A binder to this site on a DUF190 domain-containing protein from Cyanophyceae has to reconcile different kinds of chemistry. The target's helices set nonpolar side chains beside both basic and acidic ones, and the flanking loops add aromatic rings and further positive charge. The binder, an antibody Fv, must cover nonpolar surface without stranding charged groups away from water or a partner.

The target sequence is MAAWKQLTIYIGKSDRWYGQPLYTALVGLARKRGIVGATVTQAITGFGKQTSCQTCELWELSSDIPIVVTMIDREDALDEILPYIKEMVRDGLVTLQNVEVMHHAPLPSGYRKFN

The starting design is VH: EVQLQESGPSLVKPSQTLSLTCSVTGDSDQEADWSWIRKFPGNKLEYMGYITPQGHTAYHPSLKSRISITRDTSKNQHYLQLSSVTTEDTATYYCANDIFDYWGEGTLVTVSA VL: DIVLTQSPATLSVTPGDSVSLSCRASQSALLYLHWYQQKSHESPRLLIKYSSTRESGIPSRFSGSGSGTDFTLSINSVETEDFGMYFCQQDVFWPDTFGGGTKLEIK

The two are predicted to dock like this:
């Protein structure tokens, strides 16, 4: 039985991939590659590598809103797209963790173009 | 082996709806996505859209207001409708499977008054 | 949309020559780039998938290489049956797009 994993991607709302929001591009990649689902969560606030403003006022947080993209699938499916995700997420964090799936409805027919 | 064949009119007048049928034979598995592609004069190819076994569609953004792809799984057929055609829609129309290793023969549709 | 730019537009060669056809993408496609051949009055035929993997039944004189934004189709010792149009196609993001094509013709 293939292990199920959760891939979690921490990026900024203003991050771009060839002109489009990076979170949109990540969801598009996941869907195109047949990942069973992807969820984008917008944080109310946070900070990361993009908090290096040297002239910001004391009370200001980072100007970029944190975005978390979550994908849950079998390990082999996530491994297939992980190299592209690493290329796309140049200034962010990608984590992988084990999950136990307690319930999963049957998947719709695959969207993947090639084996 | 899978065989695809396009059928429909070869001449359509401007402002009418272009309607084409793709018939699939050989491998009648209902699990495949089916695509429509067209080739314009001058050899430009455009991926028009596709339909999944569940009936979900995706359309090229430039065509989204005018295109409809449907299927009848009991007949192993899928259909293209393109409304409000102009002479710029003159092209050879192909149907293909989801990995593009099987293509129909193509049918030339001319839009002319 | 990802724009694929193929060059040259036309390549005139003598049978036996070796040639390379270029496809350049407006954004990274990693390895999700495929090559098709279309001869006169025929449907396109898949030659190379995933940048470098030959489709079953394709002669070994066809090979592909590249990743990211720059891709090449090579034909070693062109045969008379190889003349026609060659297209690249990406499927990393919808809509899938094709290049403008390279015409391989007899000199």
């Amino acid at each position: 039985m293939a292990a199920w994993k959760q891939l979690t991607i921490y990026i900024g709302k203003s991050d771009r991939w060839y002109g489009q929001p990076l979170y949109t591009a990540l969801v598009g990649l996941a869907r195109k590659r047949g990942i069973v689902g992807a969820t984008v969560t917008q944080a109310i606030t946070g900070f990361g590598k993009q908090t290096s403003c040297q002239t910001c006022e004391l009370w200001e947080l980072s100007s970029d809103i944190p975005i978390v993209v979550t994908m849950i699938d079998r390990e082999d499916a996530l491994d297939e797209i992980l190299p592209y995700i690493k290329e796309m997420v140049r200034d962010g964090l990608v984590t992988l963790q084990n999950v136990e799936v307690m319930h999963h409805a049957p998947l719709p027919s695959g969207y993947r173009k090639f084996n | 082996e899978v065989q695809l064949q396009e059928s429909g009119p070869s001449l359509v007048k401007p402002s009418q709806t272009l309607s084409l049928t793709c018939s699939v034979t050989g491998d009648s598995d209902q699990e495949a996505d089916w695509s429509w592609i067209r080739k314009f004069p001058g050899n430009k190819l455009e991926y028009m859209g596709y339909i999944t076994p569940q009936g979900h569609t995706a359309y090229h953004p430039s065509l989204k207001s005018r295109i409809s792809i449907t299927r009848d799984t009991s007949k192993n057929q899928h259909y293209l409708q393109l409304s409000s055609v102009t002479t710029e829609d003159t092209a050879t129309y192909y149907c293909a499977n989801d990995i593009f290793d099987y293509w129909g023969e193509g049918t030339l549709v001319t839009v002319s008054a | 949309d990802i724009v694929l730019t193929q060059s040259p537009a036309t390549l005139s060669v003598t049978p036996g020559d070796s040639v390379s056809l270029s496809c350049r993408a407006s954004q990274s496609a990693l390895l999700y780039l495929h090559w098709y051949q279309q001869k006169s009055h025929e449907s396109p035929r898949l030659l190379i998938k995933y940048s470098s993997t030959r489709e079953s039944g394709i002669p070994s004189r066809f090979s592909g290489s590249g990743s990211g934004t720059d891709f090449t189709l090579s034909i070693n010792s062109v045969e008379t049956e190889d003349f026609g149009m060659y297209f690249c196609q990406q499927d990393v993001f919808w809509p899938d797009t094709f290049g403008g094509g390279t015409k391989l013709e007899i000199k």

All structures and effects on binding described here come from computation, not measurement. Residues are numbered sequentially along each chain, without an antibody numbering scheme. Each mutant is made from and compared with the current lead, initially the starting design.

## Heavy D98L

Heavy D98L yields a binder predicted to grip the target less firmly than the current lead. The aspartate, in CDR-H3, only grazes target R112 and K113, and the mutant cannot be placed reliably. Leucine may forfeit a longer-range attraction to these basic loop residues. The edit is dropped.

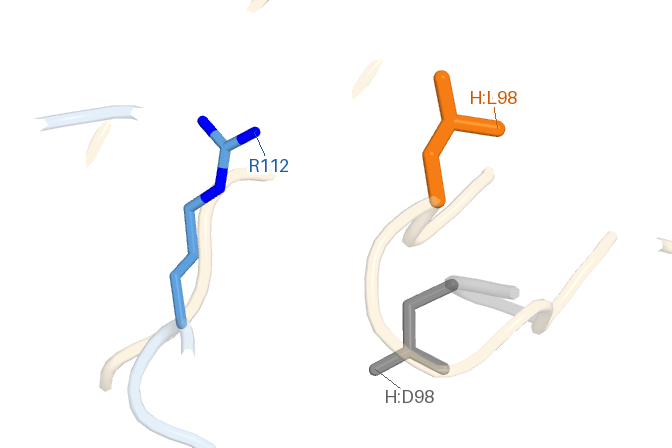
Heavy D98L is shown beside target R112, with the old side chain in gray, the new one in orange and the target in blue. These views use one predicted model apiece and draw its polar contacts as dashes; the discussion ignores those that don't recur across predictions.

## Heavy A32R and light Y32F

Incorporating heavy A32R and light Y32F is expected to reduce affinity. Heavy A32, in CDR-H1, has no persistent contact, whereas light Y32, in CDR-L1, rests against target R33 and Y84. Phenylalanine keeps the ring but lacks a hydroxyl that may suit these partly polar neighbours. With an uncertain pose and paired edits, the cause remains open, and neither is kept.

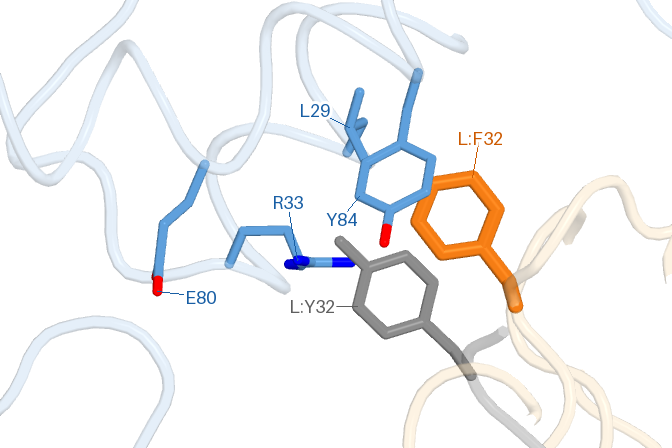
Light Y32F is shown with target L29, R33, E80 and Y84.

## Heavy D98N

Following heavy D98N, the antibody is predicted to bind more weakly. The marginal contact with target R112 and K113 gives way to an unresolved pose. Asparagine nearly preserves the shape of aspartate but, like leucine, is uncharged, which suggests that charge is what matters here. The current lead stands.

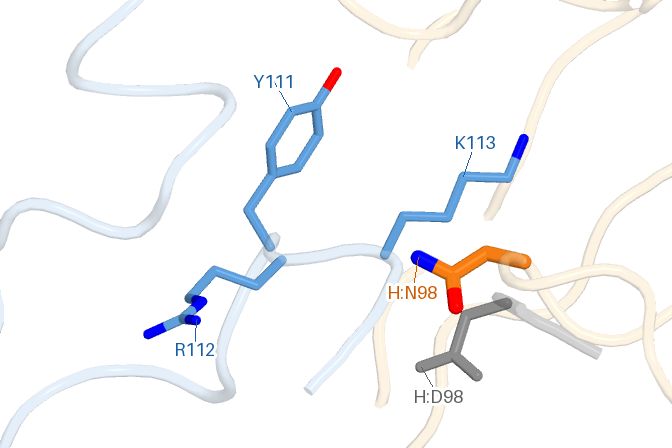
Heavy D98N is overlaid on the earlier design's pose, near target Y111, R112 and K113.

## Heavy I99T and light L31K

The heavy I99T and light L31K substitutions together enhance predicted affinity. In CDR-H3, heavy I99 lies against target K113 and F114, and the smaller threonine retains only F114. In CDR-L1, light L31 has no lasting contact, but lysine reaches target Y84. Its methylene chain can lie along an aromatic ring while the amine stays solvated, and threonine may better suit a polar loop. Either edit could account for the gain, and both are carried forward.

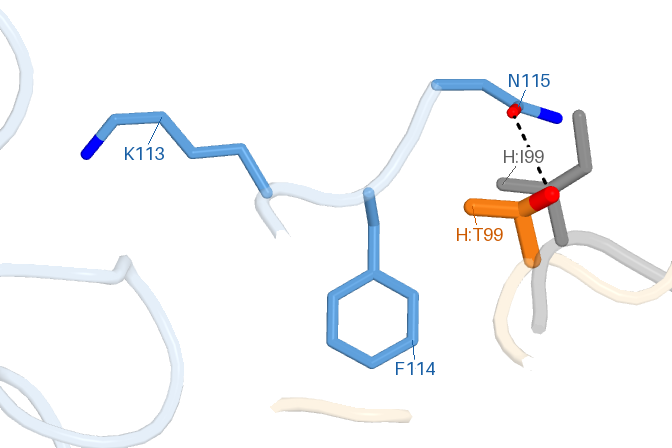
Heavy I99T is shown with target K113, F114 and N115.

## Light D96G

Light D96G yields a binder expected to hold the target far less firmly than the current lead. This CDR-L3 aspartate forms a salt bridge with target K32, and without it no dependable pose emerges. Loss of the charge pair is the likeliest cause, although glycine may also loosen the loop. The aspartate is retained.

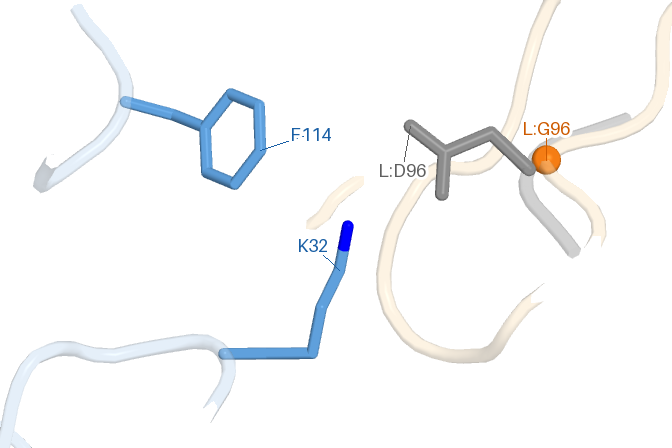
Light D96G is overlaid on the earlier design's pose, with target K32 and F114.

## Heavy A32R and light Y50L

Incorporating heavy A32R and light Y50L is predicted to boost affinity. Heavy R32, like the alanine before it, finds no stable partner. Light L50, in CDR-L2, takes over the tyrosine's contact with target F114, and light L46 now meets that ring too. Aliphatic side chains may accommodate it better, though neither edit is tested alone. Both enter the current lead. The tolerance of heavy R32 here hints that light Y32F caused the earlier loss.

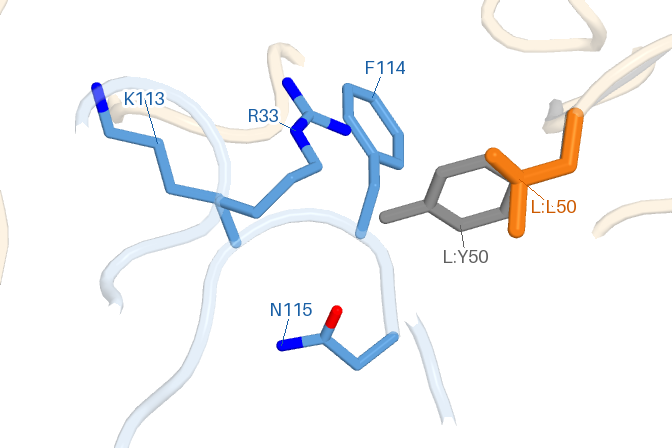
Light Y50L is shown with target R33, K113, F114 and N115.

## Heavy T99Y and light Q27F

Following heavy T99Y and light Q27F, the modelled binding is weaker. Where heavy T99 touches only target F114, tyrosine lies along R112, K113 and F114 and hydrogen-bonds to the R112 backbone. Light position 27, in CDR-L1, meets target Y18 with either side chain. The contacts do not explain the decline, and they show that touching more of the target need not improve a design. Both edits are discarded.

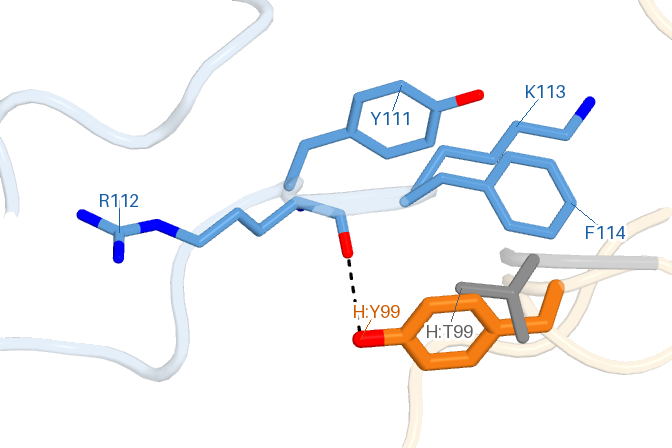
Heavy T99Y is shown with target Y111, R112, K113 and F114.

## Heavy D33G and light D91N

The heavy D33G and light D91N substitutions sharply reduce computed affinity. Heavy D33, in CDR-H1, makes no consistent contact, but light D91, in CDR-L3, holds target R33 through a salt bridge and a backbone hydrogen bond. The mutant has no reliable placement. A neutral amide cannot replace an ion pair with arginine, so the light edit is the more plausible cause, though it is not isolated. Neither is adopted.

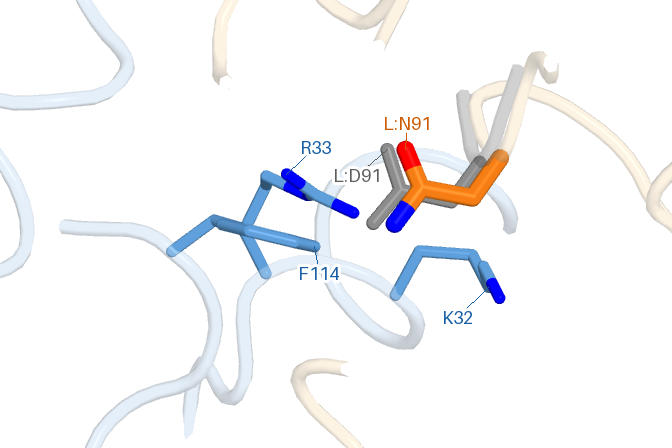
Light D91N is overlaid on the earlier design's pose, with target K32, R33 and F114.

## Heavy E31N

Heavy E31N yields a binder predicted to grip about as firmly as the current lead. The CDR-H1 glutamate just brushes target S109, and asparagine makes no sustained contact, as befits a peripheral position. Light L46 and L50 also lose touch with target F114 at no evident cost, which cautions against giving that packing much weight. The edit is not carried forward.

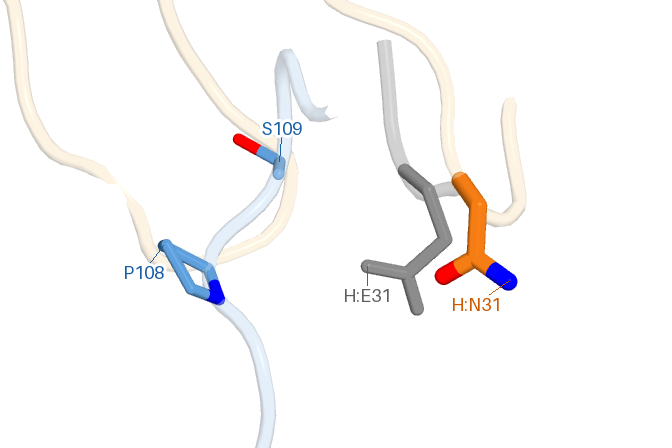
Heavy E31N is shown with target P108 and S109.

## Light S28I and light D96K

Incorporating light S28I and light D96K is expected to reduce affinity greatly. Light S28, in CDR-L1, sits against target W17 and Y18, with a backbone hydrogen bond to Y18, while light D96 pairs with target K32. The mutant's pose is uncertain. Branched isoleucine may crowd the aromatic loop, and lysine would bring like charges together, but the effects cannot be separated. Both edits are dropped.

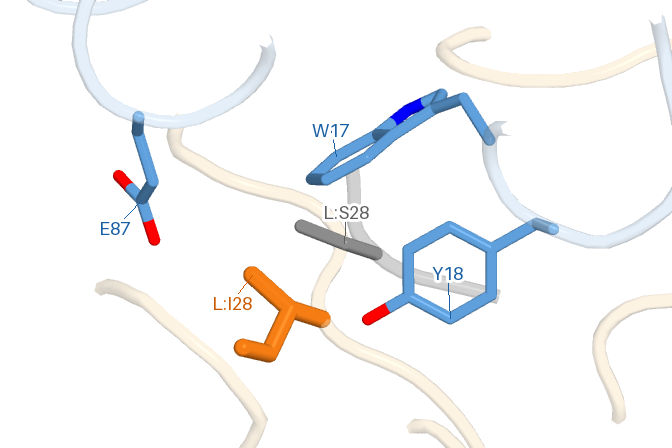
Light S28I is shown with target W17, Y18 and E87.

## Heavy D33Y and light F93G

Following heavy D33Y and light F93G, the antibody is predicted to bind far more weakly. Heavy D33 has no regular partner, whereas light F93, in CDR-L3, covers target W17, A25, G28 and L29. Small alanine and glycine residues leave room on a helix for a flat ring. Removing that ring probably uncovers the patch, although the mutant cannot be positioned with confidence and the heavy edit may contribute. The current lead is unchanged.

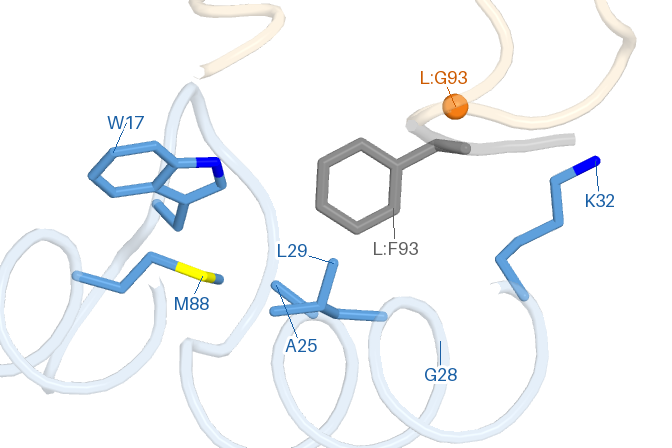
Light F93G is overlaid on the earlier design's pose, with target W17, A25, G28, L29, K32 and M88.

## Heavy D33K

The heavy D33K substitution is roughly neutral with respect to predicted affinity. Neither side chain engages the target steadily, and light L50 again loses target F114 without apparent penalty. Tolerance of a charge reversal suggests that the large losses seen with heavy D33G and D33Y stem mainly from the accompanying light edits, though glycine or tyrosine could have effects of their own. The aspartate stays.

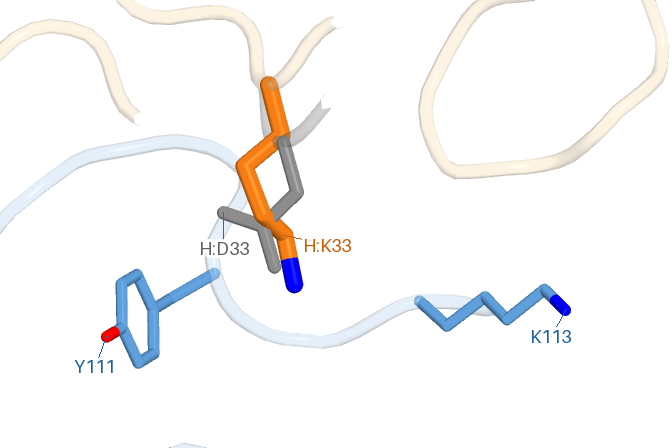
Heavy D33K is shown with target Y111 and K113.

## Heavy D98E

Heavy D98E yields a binder whose modelled grip about matches that of the current lead. The aspartate now only skims target Y111, and glutamate has no persistent contact. Since leucine and asparagine both fare worse in the starting design, negative charge appears more important here than direct packing, perhaps through attraction to the basic target loop or support of CDR-H3 itself. The edit is not kept.

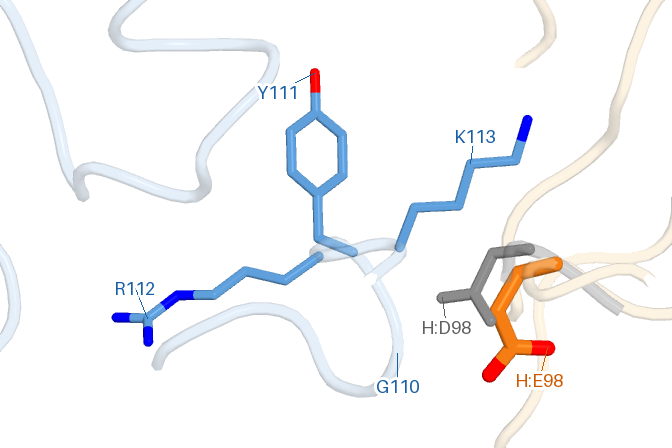
Heavy D98E is shown with target G110, Y111, R112 and K113.

## Light S28M and light F93W

Incorporating light S28M and light F93W is predicted to lower affinity substantially. Methionine gives up the serine's contacts with target W17 and Y18, including the backbone hydrogen bond, and meets E87 instead. Tryptophan keeps target L29 and gains M88 but leaves W17, A25 and G28.

The surroundings also rearrange. Light A29 gains a backbone hydrogen bond to target Y84, light V92 settles against the same residue, and light Y32 hydrogen-bonds to target E80. Meanwhile, light L30 loses target E87 and light K31 loses target Y84. One or both larger side chains seem to force a poorer fit, and neither is retained.

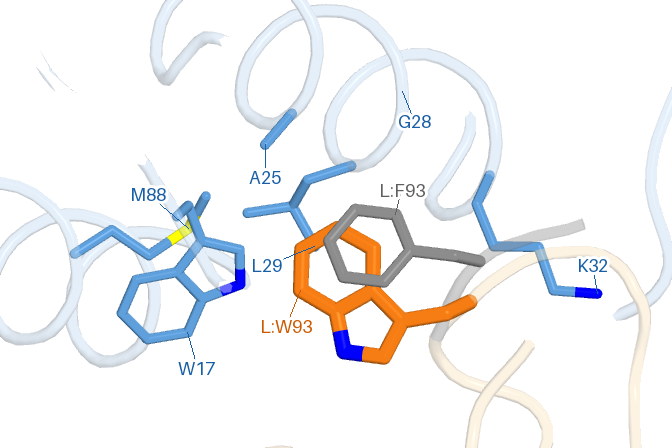
Light F93W is shown with target W17, A25, G28, L29, K32 and M88.

## Light V92Y and light D96Q

Following light V92Y and light D96Q, computed binding is much weaker. Light V92, in CDR-L3, scarcely reaches target L29 and K32, while light D96 supplies the salt bridge to K32. No trustworthy pose is found for the mutant. Tyrosine may be too bulky, but loss of the acid would also fit the results for glycine and lysine at light position 96. Both edits are set aside.

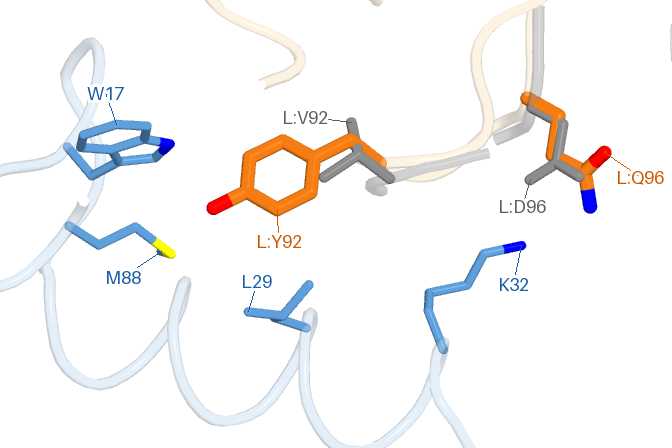
Light V92Y and D96Q are overlaid on the earlier design's pose, with target W17, L29, K32 and M88.

## Light L30F

The light L30F substitution enhances predicted affinity for the target. The CDR-L1 leucine contacts target W17, L29, Y84, E87 and M88, and phenylalanine retains all but L29. The benefit presumably lies in the quality of packing, since a broad ring suits aromatic and methionine neighbours. The edit joins the current lead.

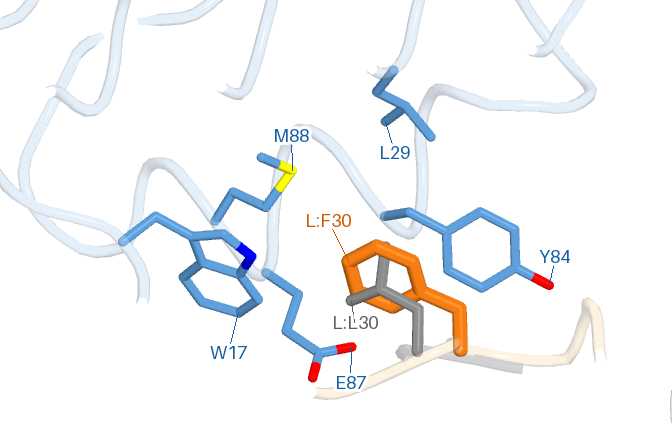
Light L30F is shown with target W17, L29, Y84, E87 and M88.

## What the predictions favor

The best design overall combines heavy A32R and I99T with light L30F, L31K and Y50L. It is predicted to bind far better than the starting design, although its modelled interface is only moderately certain.

Its sequence is VH: EVQLQESGPSLVKPSQTLSLTCSVTGDSDQERDWSWIRKFPGNKLEYMGYITPQGHTAYHPSLKSRISITRDTSKNQHYLQLSSVTTEDTATYYCANDTFDYWGEGTLVTVSA VL: DIVLTQSPATLSVTPGDSVSLSCRASQSAFKYLHWYQQKSHESPRLLIKLSSTRESGIPSRFSGSGSGTDFTLSINSVETEDFGMYFCQQDVFWPDTFGGGTKLEIK

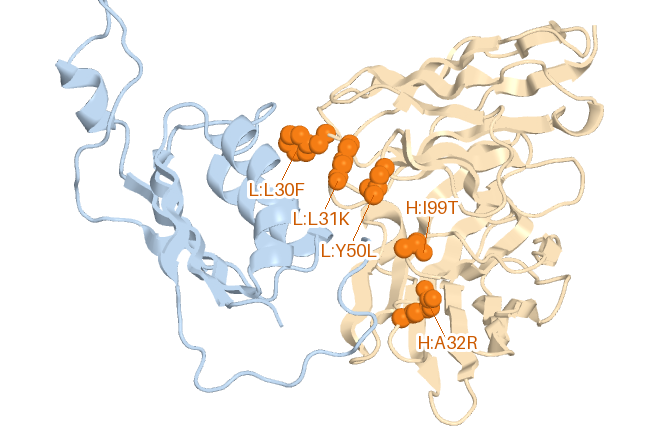
The final complex is shown with the target in pale blue, the binder in pale orange and side chains that differ from the start as orange spheres.

The predictions favor an interface carried mainly by the light chain. In CDR-L3, they call for aspartates at light 91 and 96 opposite target R33 and K32, and phenylalanine at light 93 over target A25, G28 and L29. Of these, only light 96 is tested by a single edit. In CDR-L1, they favor phenylalanine at light 30, against target W17, Y84, E87 and M88. Paired edits more tentatively support a small serine at light 28 beside target Y18, with lysine at light 31 and tyrosine at light 32 against target Y84.

The heavy chain appears more peripheral. It tolerates the single edits made at positions 31 and 33, but fares best with an acid at 98. The predictions argue against neutralizing that acid or those of CDR-L3 and, from paired edits, against removing or enlarging the ring at light 93 or adding bulk at light 28. They give no clear reward for extra contact with the target's C-terminal loop, and favor matched charges and well-fitted aromatic rings on its helices.